# Nanobody mutations against an ester cyclase

The target is an ester cyclase from Pseudonocardiaceae.

Target sequence: MSEENIELVRFVTEEGLNKGNLGFINDVFADDYEVHTAGLQLPKGPTAFKMAVEFWKRAFPDFTCGIQEMFAAGDLVGLRFRTTGTHTGPLMWMPPTHGTFVVEGVDLHRVRDGKVTESWISDDFPRILFELGIVEEPKPPVGAGGPPQGVAIPEAKAS

Starting nanobody, numbered sequentially along the chain: QVQLQESGGGLVQAGGSLRLSCAASGSLNSSSVMGWYRQAPGKQRELVAAITYRGRKYYANSVKGRFTISRDNAANTVYLQMNSLKPEDTAVYYCNVRPAYGYPSSEEYWGQGTQVTVSS

The two are predicted to dock like this:
């Protein structure tokens, strides 16, 4: 049922990603589970989820995926979330900045026979790099060539 | 508010069995999840087993085949039958409940914990 599929994806998010508990992943992910995420090639199966959790938790031990909305349509589960973390560990080759981030994203998961079989991950990683100060965020020009009057672009006040 | 009352912990020899139970006060709806976590000295709290309102069960690999979780929805009570206990199962076991699936975050409640000690 679609309600059960939502419950499964919530369980995976809360227990696996947020709490770092990976002991159940063979019950939850298909043997041929496939993850689609830009610029990263992960093995098939539950190991892909384990590697993703370890990637996030290594750099951000307090990494949290806060579920904002969920829905199901057929065998698909949509998830809107807000992630937070403090950069106290290495992020790939980058040393810790001790900065924090709050970033929104969306994921889509396919669930069949009570297991997650496929995921499309859109976690806005460039925004995390901007929030941490690792990459300078491009800013629109102020005044010249900006939006029409009555439509304001909020200025980024990170500077 | 939800309050949790755990029972059934204690000292047992390796290979033995214990049955933990945990009753929740208040109503739990059809999105509720009940479970057991454990924490050994110097380790992080880890999921042992969880059960949804509809009866779907999740187990840590280290306990699969030895532990059985069940729940009685009418009594708001979760049970953990622990068989073939090993010294590495020694920990404080905590009852956990999420009484309703909430947005943007889940509300969680924890018991006080019950000590399980497995002697070799």
């Amino acid at each position: 049922m679609s309600e059960e599929n939502i419950e499964l994806v919530r369980f995976v998010t809360e227990e696996g990603l947020n709490k770092g508990n990976l002991g159940f992943i063979n019950d939850v992910f298909a043997d041929d589970y496939e993850v689609h995420t830009a610029g990263l090639q992960l093995p098939k199966g539950p190991t892909a989820f384990k590697m993703a959790v370890e990637f996030w938790k290594r750099a951000f031990p307090d990494f949290t995926c806060g579920i904002q909305e969920m829905f199901a349509a057929g065998d698909l589960v949509g998830l809107r979330f807000r992630t937070t973390g403090t950069h106290t560990g290495p992020l790939m080759w980058m040393p810790p900045t001790h900065g924090t981030f709050v970033v929104e994203g969306v994921d889509l998961h396919r669930v069949r026979d009570g297991k997650v079989t496929e995921s499309w991950i859109s976690d806005d990683f460039p925004r995390i790099l901007f929030e941490l100060g690792i990459v300078e965020e491009p800013k629109p020009p102020v005044g010249a060539g900006g939006p029409p009057q009555g439509v304001a672009i909020p200025e980024a006040k990170a500077s | 508010q939800v309050q949790l009352q755990e029972s059934g912990g204690g000292l047992v020899q390796a290979g033995g069995s214990l049955r933990l139970s945990c009753a929740a006060s208040g109503s739990l709806n059809s999105s509720s999840v009940m479970g057991w976590y454990r924490q050994a000295p110097g380790k992080q709290r880890e999921l042992v087993a969880a059960i949804t309102y509809r009866g779907r069960k999740y187990y840590a690999n280290s306990v699969k085949g030895r532990f059985t979780i069940s729940r009685d929805n009418a009594a708001n009570t979760v049970y953990l039958q622990m068989n073939s206990l090993k010294p590495e199962d020694t920990a404080v076991y905590y009852c956990n409940v999420r009484p309703a699936y909430g947005y943007p975050s889940s509300e969680e409640y924890w018991g006080q914990g019950t000590q399980v000690t497995v002697s070799s």

All structures and outcomes here are computed predictions, and none has been tested experimentally.

## CDR loops along the helix and strand

The first mutant combines R54→K in the binder's CDR2 with Y103→N in CDR3. R54 forms salt bridges with the target's helix residues E3 and E7, while Y103 lies against its strand from I67 to M70. Computed binding is essentially unchanged, so the starting design remains the baseline. K54 pairs only with target E3, and N103 has no stable contact, suggesting that neither original side chain is essential.

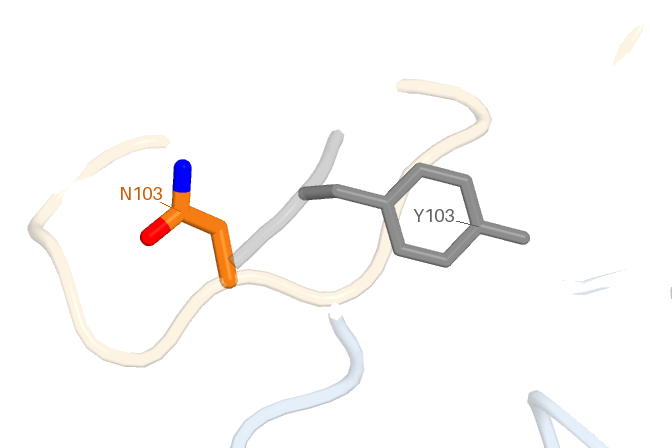
Y103→N, with the old binder overlaid on the new pose, the old side chain gray and the new orange; target residues, blue in these close-ups, are too distant to appear. Each close-up shows one of several predicted models, with close polar atoms joined by dashes; the text goes by what most predictions agree on, which may be fewer bonds.

P104→R replaces a CDR3 proline that only grazes target G66, I67 and Q68. The modelled interaction gets stronger, and the mutant becomes the baseline. R104 makes a backbone hydrogen bond to target R10 and both packs against and hydrogen-bonds to target Q68. Binder S105 also pairs with the backbone of target I67. Removing the rigid proline may let the loop fit the strand, outweighing the nearby positive charge of target R80.

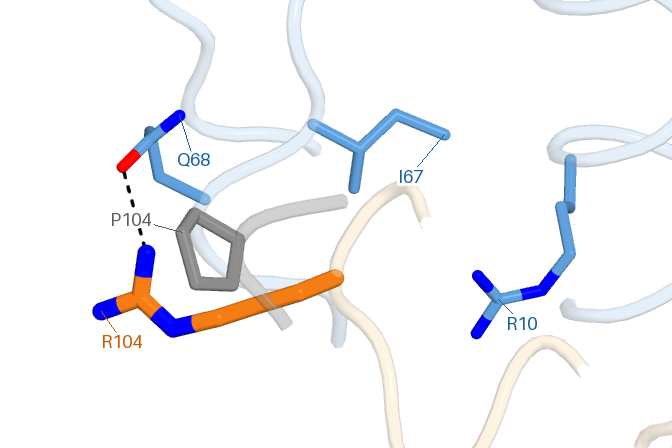
P104→R with target R10, I67 and Q68.

In CDR1, S30→A removes a hydroxyl from a residue that just brushes target E7. The mutant ranks about level with the baseline and is set aside. A30 makes no lasting contact, as fits a peripheral position.

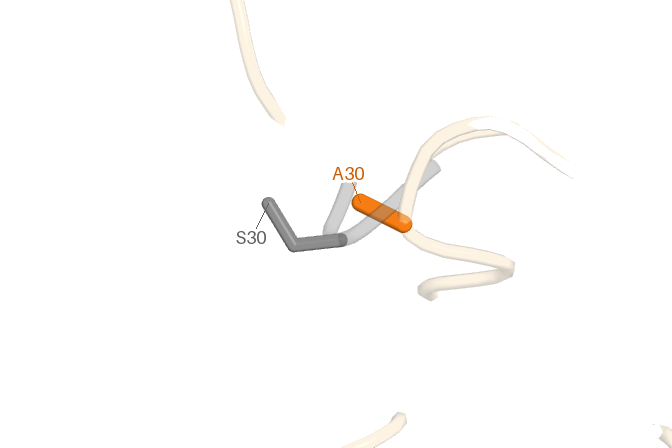
S30→A, with no target residue near enough to draw.

Next come T52→E in CDR2 and A100→G and G102→E in CDR3. T52 is marginally in contact with target E7, while A100 rests on target R10 and G102 grazes it. Computed binding goes up, and all three enter the baseline. The new contacts offer little explanation: E52 sits near the like charge of target E7, G100 only skims R10, and E102 has no steady partner. Binder V33 and R56 now pack on target F11 and L8 respectively, so better seating on the helix is possible, but no single mutation can take the credit.

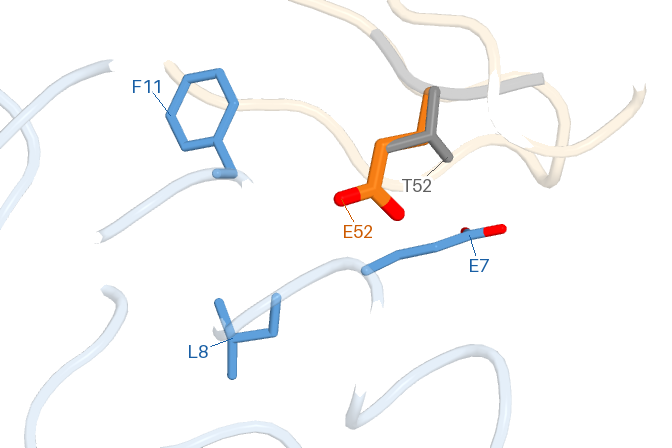
T52→E with target E7, L8 and F11.

Y103→D puts an acid in place of a CDR3 tyrosine that by now only brushes target I67. It is expected neither to help nor to hurt, and the baseline keeps Y103. D103 has no persistent contact, a further sign that the ring contributes little.

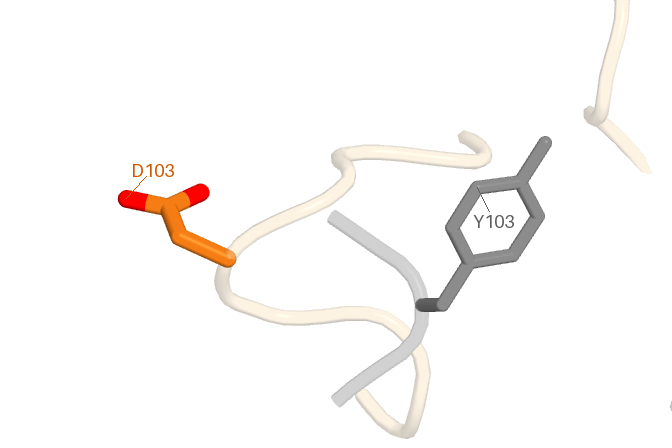
Y103→D, with the old binder overlaid on the new pose and no target residue within drawing range.

## CDR2 and the patch around target F11

S31→E in CDR1 is combined with R56→V and Y58→W in CDR2. S31 makes a backbone hydrogen bond to target R10. R56 lies against target L8 and hydrogen-bonds to the backbone of target G114, and Y58 covers the target's hydrophobic L8, F11 and V28. This mutant ranks far worse and is dropped. It has no reliable predicted pose, so its contacts cannot be read. Disturbing two neighbours on the hydrophobic patch is a plausible cause, though the mutations cannot be separated.

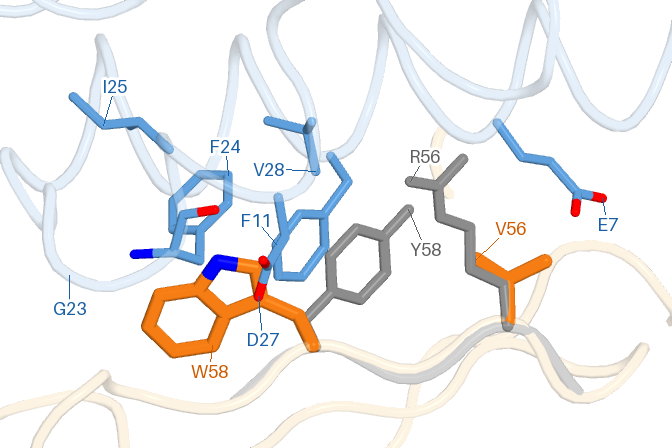
Y58→W and R56→V, overlaid on the earlier design's pose, with target residues including E7, F11, F24, D27 and V28.

Y59→P in CDR2 and S105→D in CDR3 both alter lightly engaged residues: Y59 skims target G23, F24 and D27, and S105 skims target E14 and I67. The modelled interaction strengthens, and both are carried forward. P59 keeps the same faint contacts and D105 has no stable one in this model, which leaves the gain unexplained.

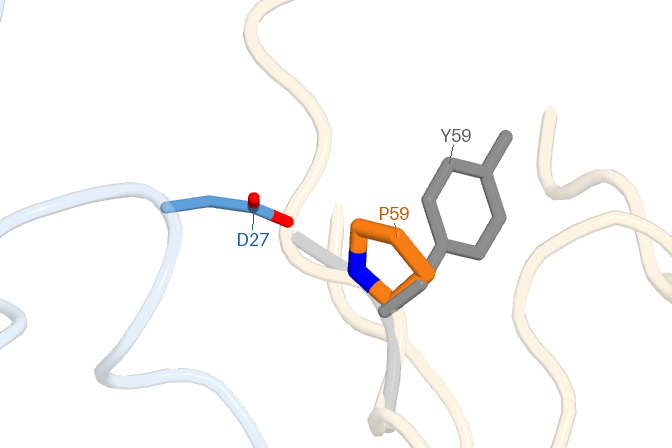
Y59→P with target D27.

The next mutant pairs S31→H with Y58→V. S31 now has no regular partner, whereas Y58 packs against target L8, F11, F24 and V28. Computed binding drops sharply, and the baseline stands. The mutant's placement is uncertain. Valine is probably too short to cover the tyrosine's patch, although H31 may share the blame.

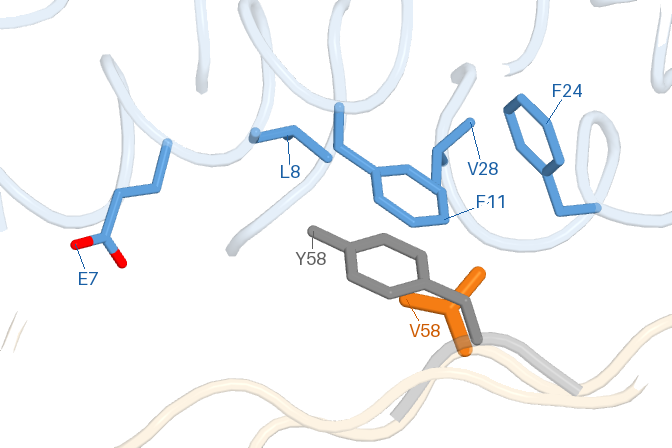
Y58→V with target E7, L8, F11, F24 and V28.

## CDR3 and CDR2 on either side of the helix

P99→K changes a CDR3 residue with no steady contact to the target. The mutant ranks better and becomes the baseline. K99 finds no partner either, but its neighbours engage differently. Binder Y101 trades packing on target R10 for a backbone hydrogen bond, and binder E102 packs on target I6 and pairs backbone to backbone with target M70. Binder Y37 loses its hydrogen bond to target K19. The benefit is probably indirect, with the loop freer to reach the strand once the proline is gone.

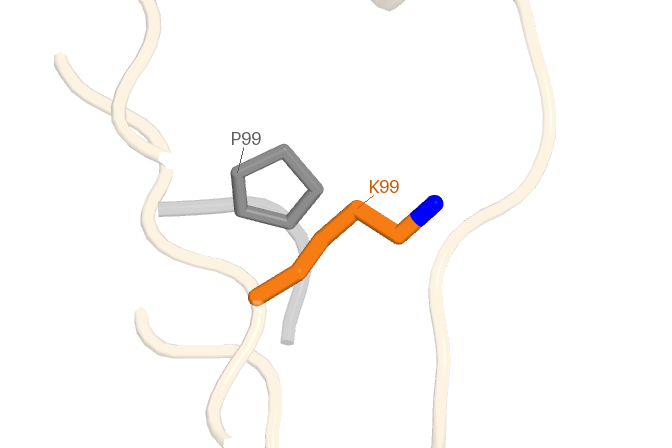
P99→K, with no target residue close enough to show.

Y58→W, now on its own, enlarges the CDR2 ring lying on target L8, F11 and V28. The modelled interaction gets weaker, so tyrosine stays. W58 touches the same residues, but binder R56 shifts its packing from target L8 to G114. The patch seems to suit a ring of tyrosine's size, with a larger one displacing its neighbour.

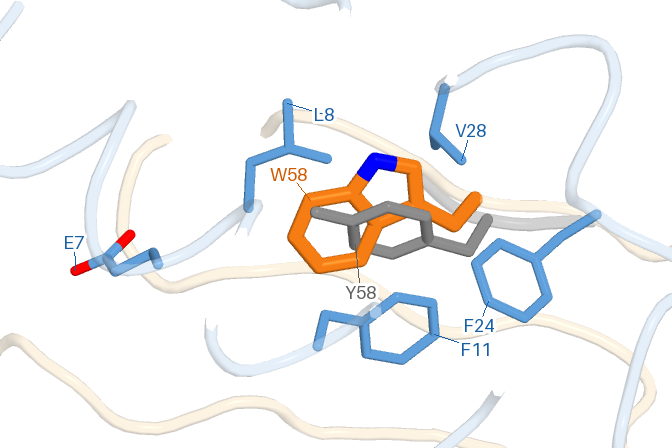
Y58→W with target E7, L8, F11, F24 and V28.

E102→G and D105→S restore two starting residues in CDR3. E102 holds target I6 and the M70 backbone. D105, in the current baseline, rests on target G66 and hydrogen-bonds to the I67 backbone, despite the like charge of target E14 nearby. Computed binding falls steeply, and neither reversion is kept. S105 still bonds to target I67, but G102 gives up I6 and M70, taking over the backbone bond to target R10 from binder Y101. Losing that hold on the strand may explain the fall, though position 102 is not tested alone.

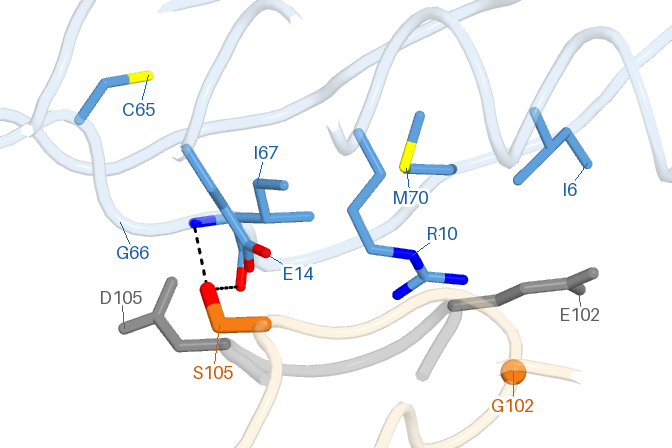
D105→S and E102→G with target residues including I6, R10, E14, G66, I67 and M70.

Y58→K and G100→D introduce charges where the binder's tyrosine covers target L8, F11 and V28 and its glycine grazes target R10. The pair is expected to hurt badly and is discarded. No dependable pose emerges. Lysine is a poor chemical match for a hydrophobic patch, and aspartate might also strain the loop at the former glycine.

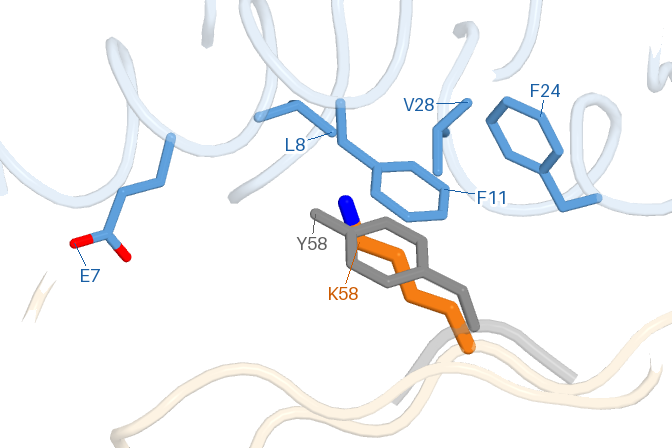
Y58→K, overlaid on the earlier design's pose, with target E7, L8, F11, F24 and V28.

## CDR3 beside target G66 to M70

D105→I swaps the acid that contacts target G66 and the I67 backbone for a hydrophobic side chain. It ranks worse, and D105 is retained. I105 still packs on target G66, but the I67 hydrogen bond disappears, as do binder E102's contacts with target I6 and M70. Polar bonding here appears to help position the loop, and to matter more than relieving repulsion from target E14.

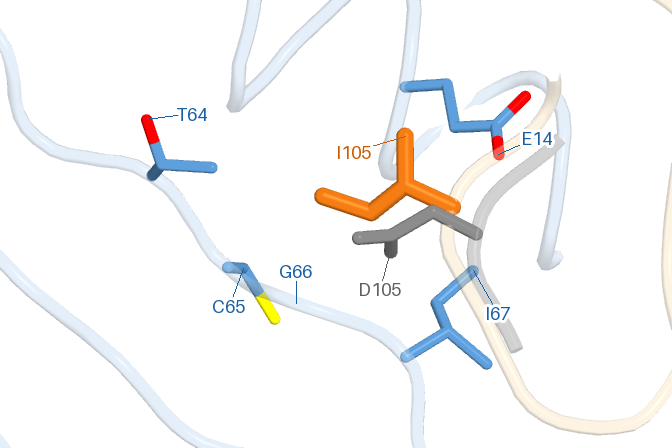
D105→I with target E14 and T64 through I67.

P59→N in CDR2 accompanies R98→G and D105→K in CDR3. P59 lightly touches target G23, F24 and D27, R98 forms a salt bridge with target E15, and D105 bonds to the target's I67 backbone. The modelled interaction becomes much weaker, leaving the baseline in place. The mutant cannot be positioned with confidence. Removing the salt bridge and the aspartate together could destabilize the loop's fit, but their separate effects are unknown.

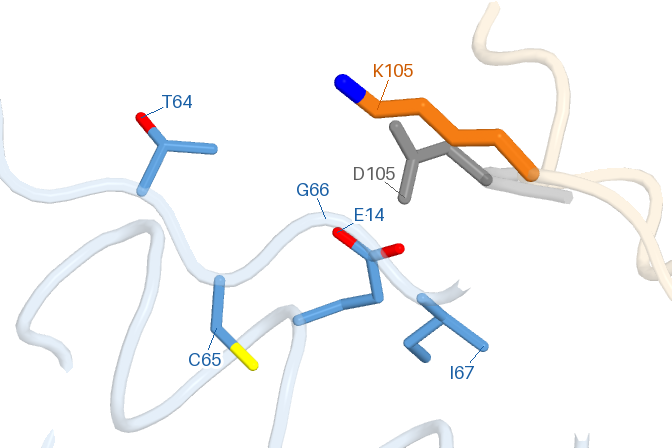
D105→K with target E14 and T64 through I67.

Y103→N is tried alone, with the CDR3 tyrosine just skimming target I67, Q68 and E69. Computed binding holds steady, and the mutation is not adopted. N103 skims the same residues, consistent with a tolerant position.

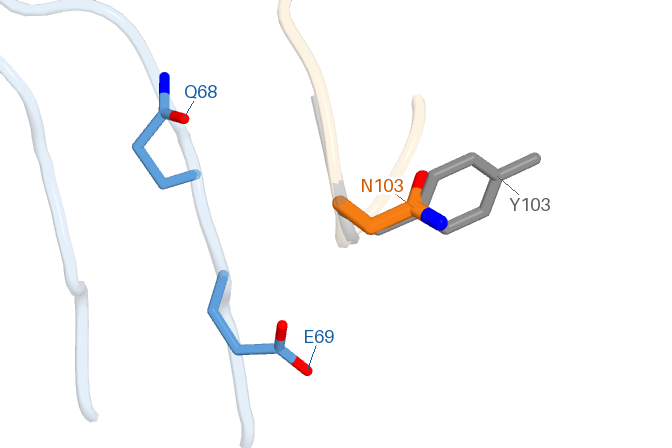
Y103→N with target Q68 and E69.

## What the target wants from a binder

The best design carries T52→E, Y59→P, P99→K, A100→G, G102→E, P104→R and S105→D. It ranks far better than the start, with a confidently predicted interface.

Final sequence: QVQLQESGGGLVQAGGSLRLSCAASGSLNSSSVMGWYRQAPGKQRELVAAIEYRGRKYPANSVKGRFTISRDNAANTVYLQMNSLKPEDTAVYYCNVRKGYEYRDSEEYWGQGTQVTVSS

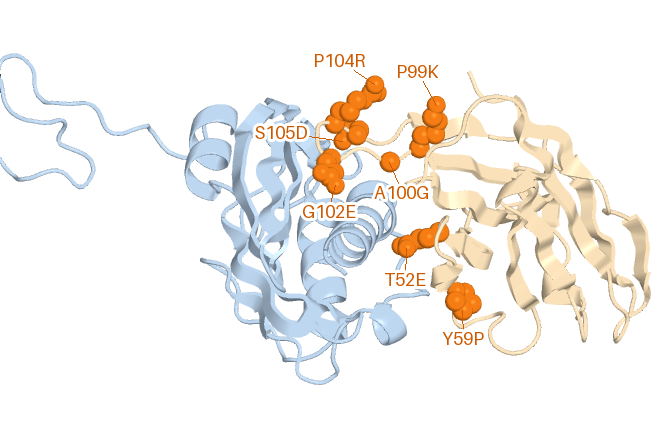
The final complex, with the target pale blue, the binder pale orange and the side chains that differ from the start as orange spheres.

The predictions favor hydrophobic cover for target L8, F11 and V28, supplied by binder Y58 with V33, A50 and the long side chain of R56. Tyrosine is the best residue tried at 58: tryptophan ranks worse, and mutants containing valine or lysine rank far worse.

They also favor a CDR3 that hydrogen-bonds to the backbone of the target strand, with binder E102 at target I6 and M70 and binder D105 at target I67. Lysine at binder position 99 and arginine at 104 outrank proline, perhaps through loop shape, since neither has a steady contact in the final model.

Complementary charges surround this core: binder R54 meets target E3 and E7, binder K64 meets D27, binder R98 meets E15, and binder E108 meets K19. None is tested alone, and the E7 bridge appears dispensable. Binder positions 30 and 103 tolerate the substitutions tried. The changes to avoid, on these predictions, are replacing Y58, putting a hydrophobic residue such as isoleucine at 105, and reverting 102 and 105 together.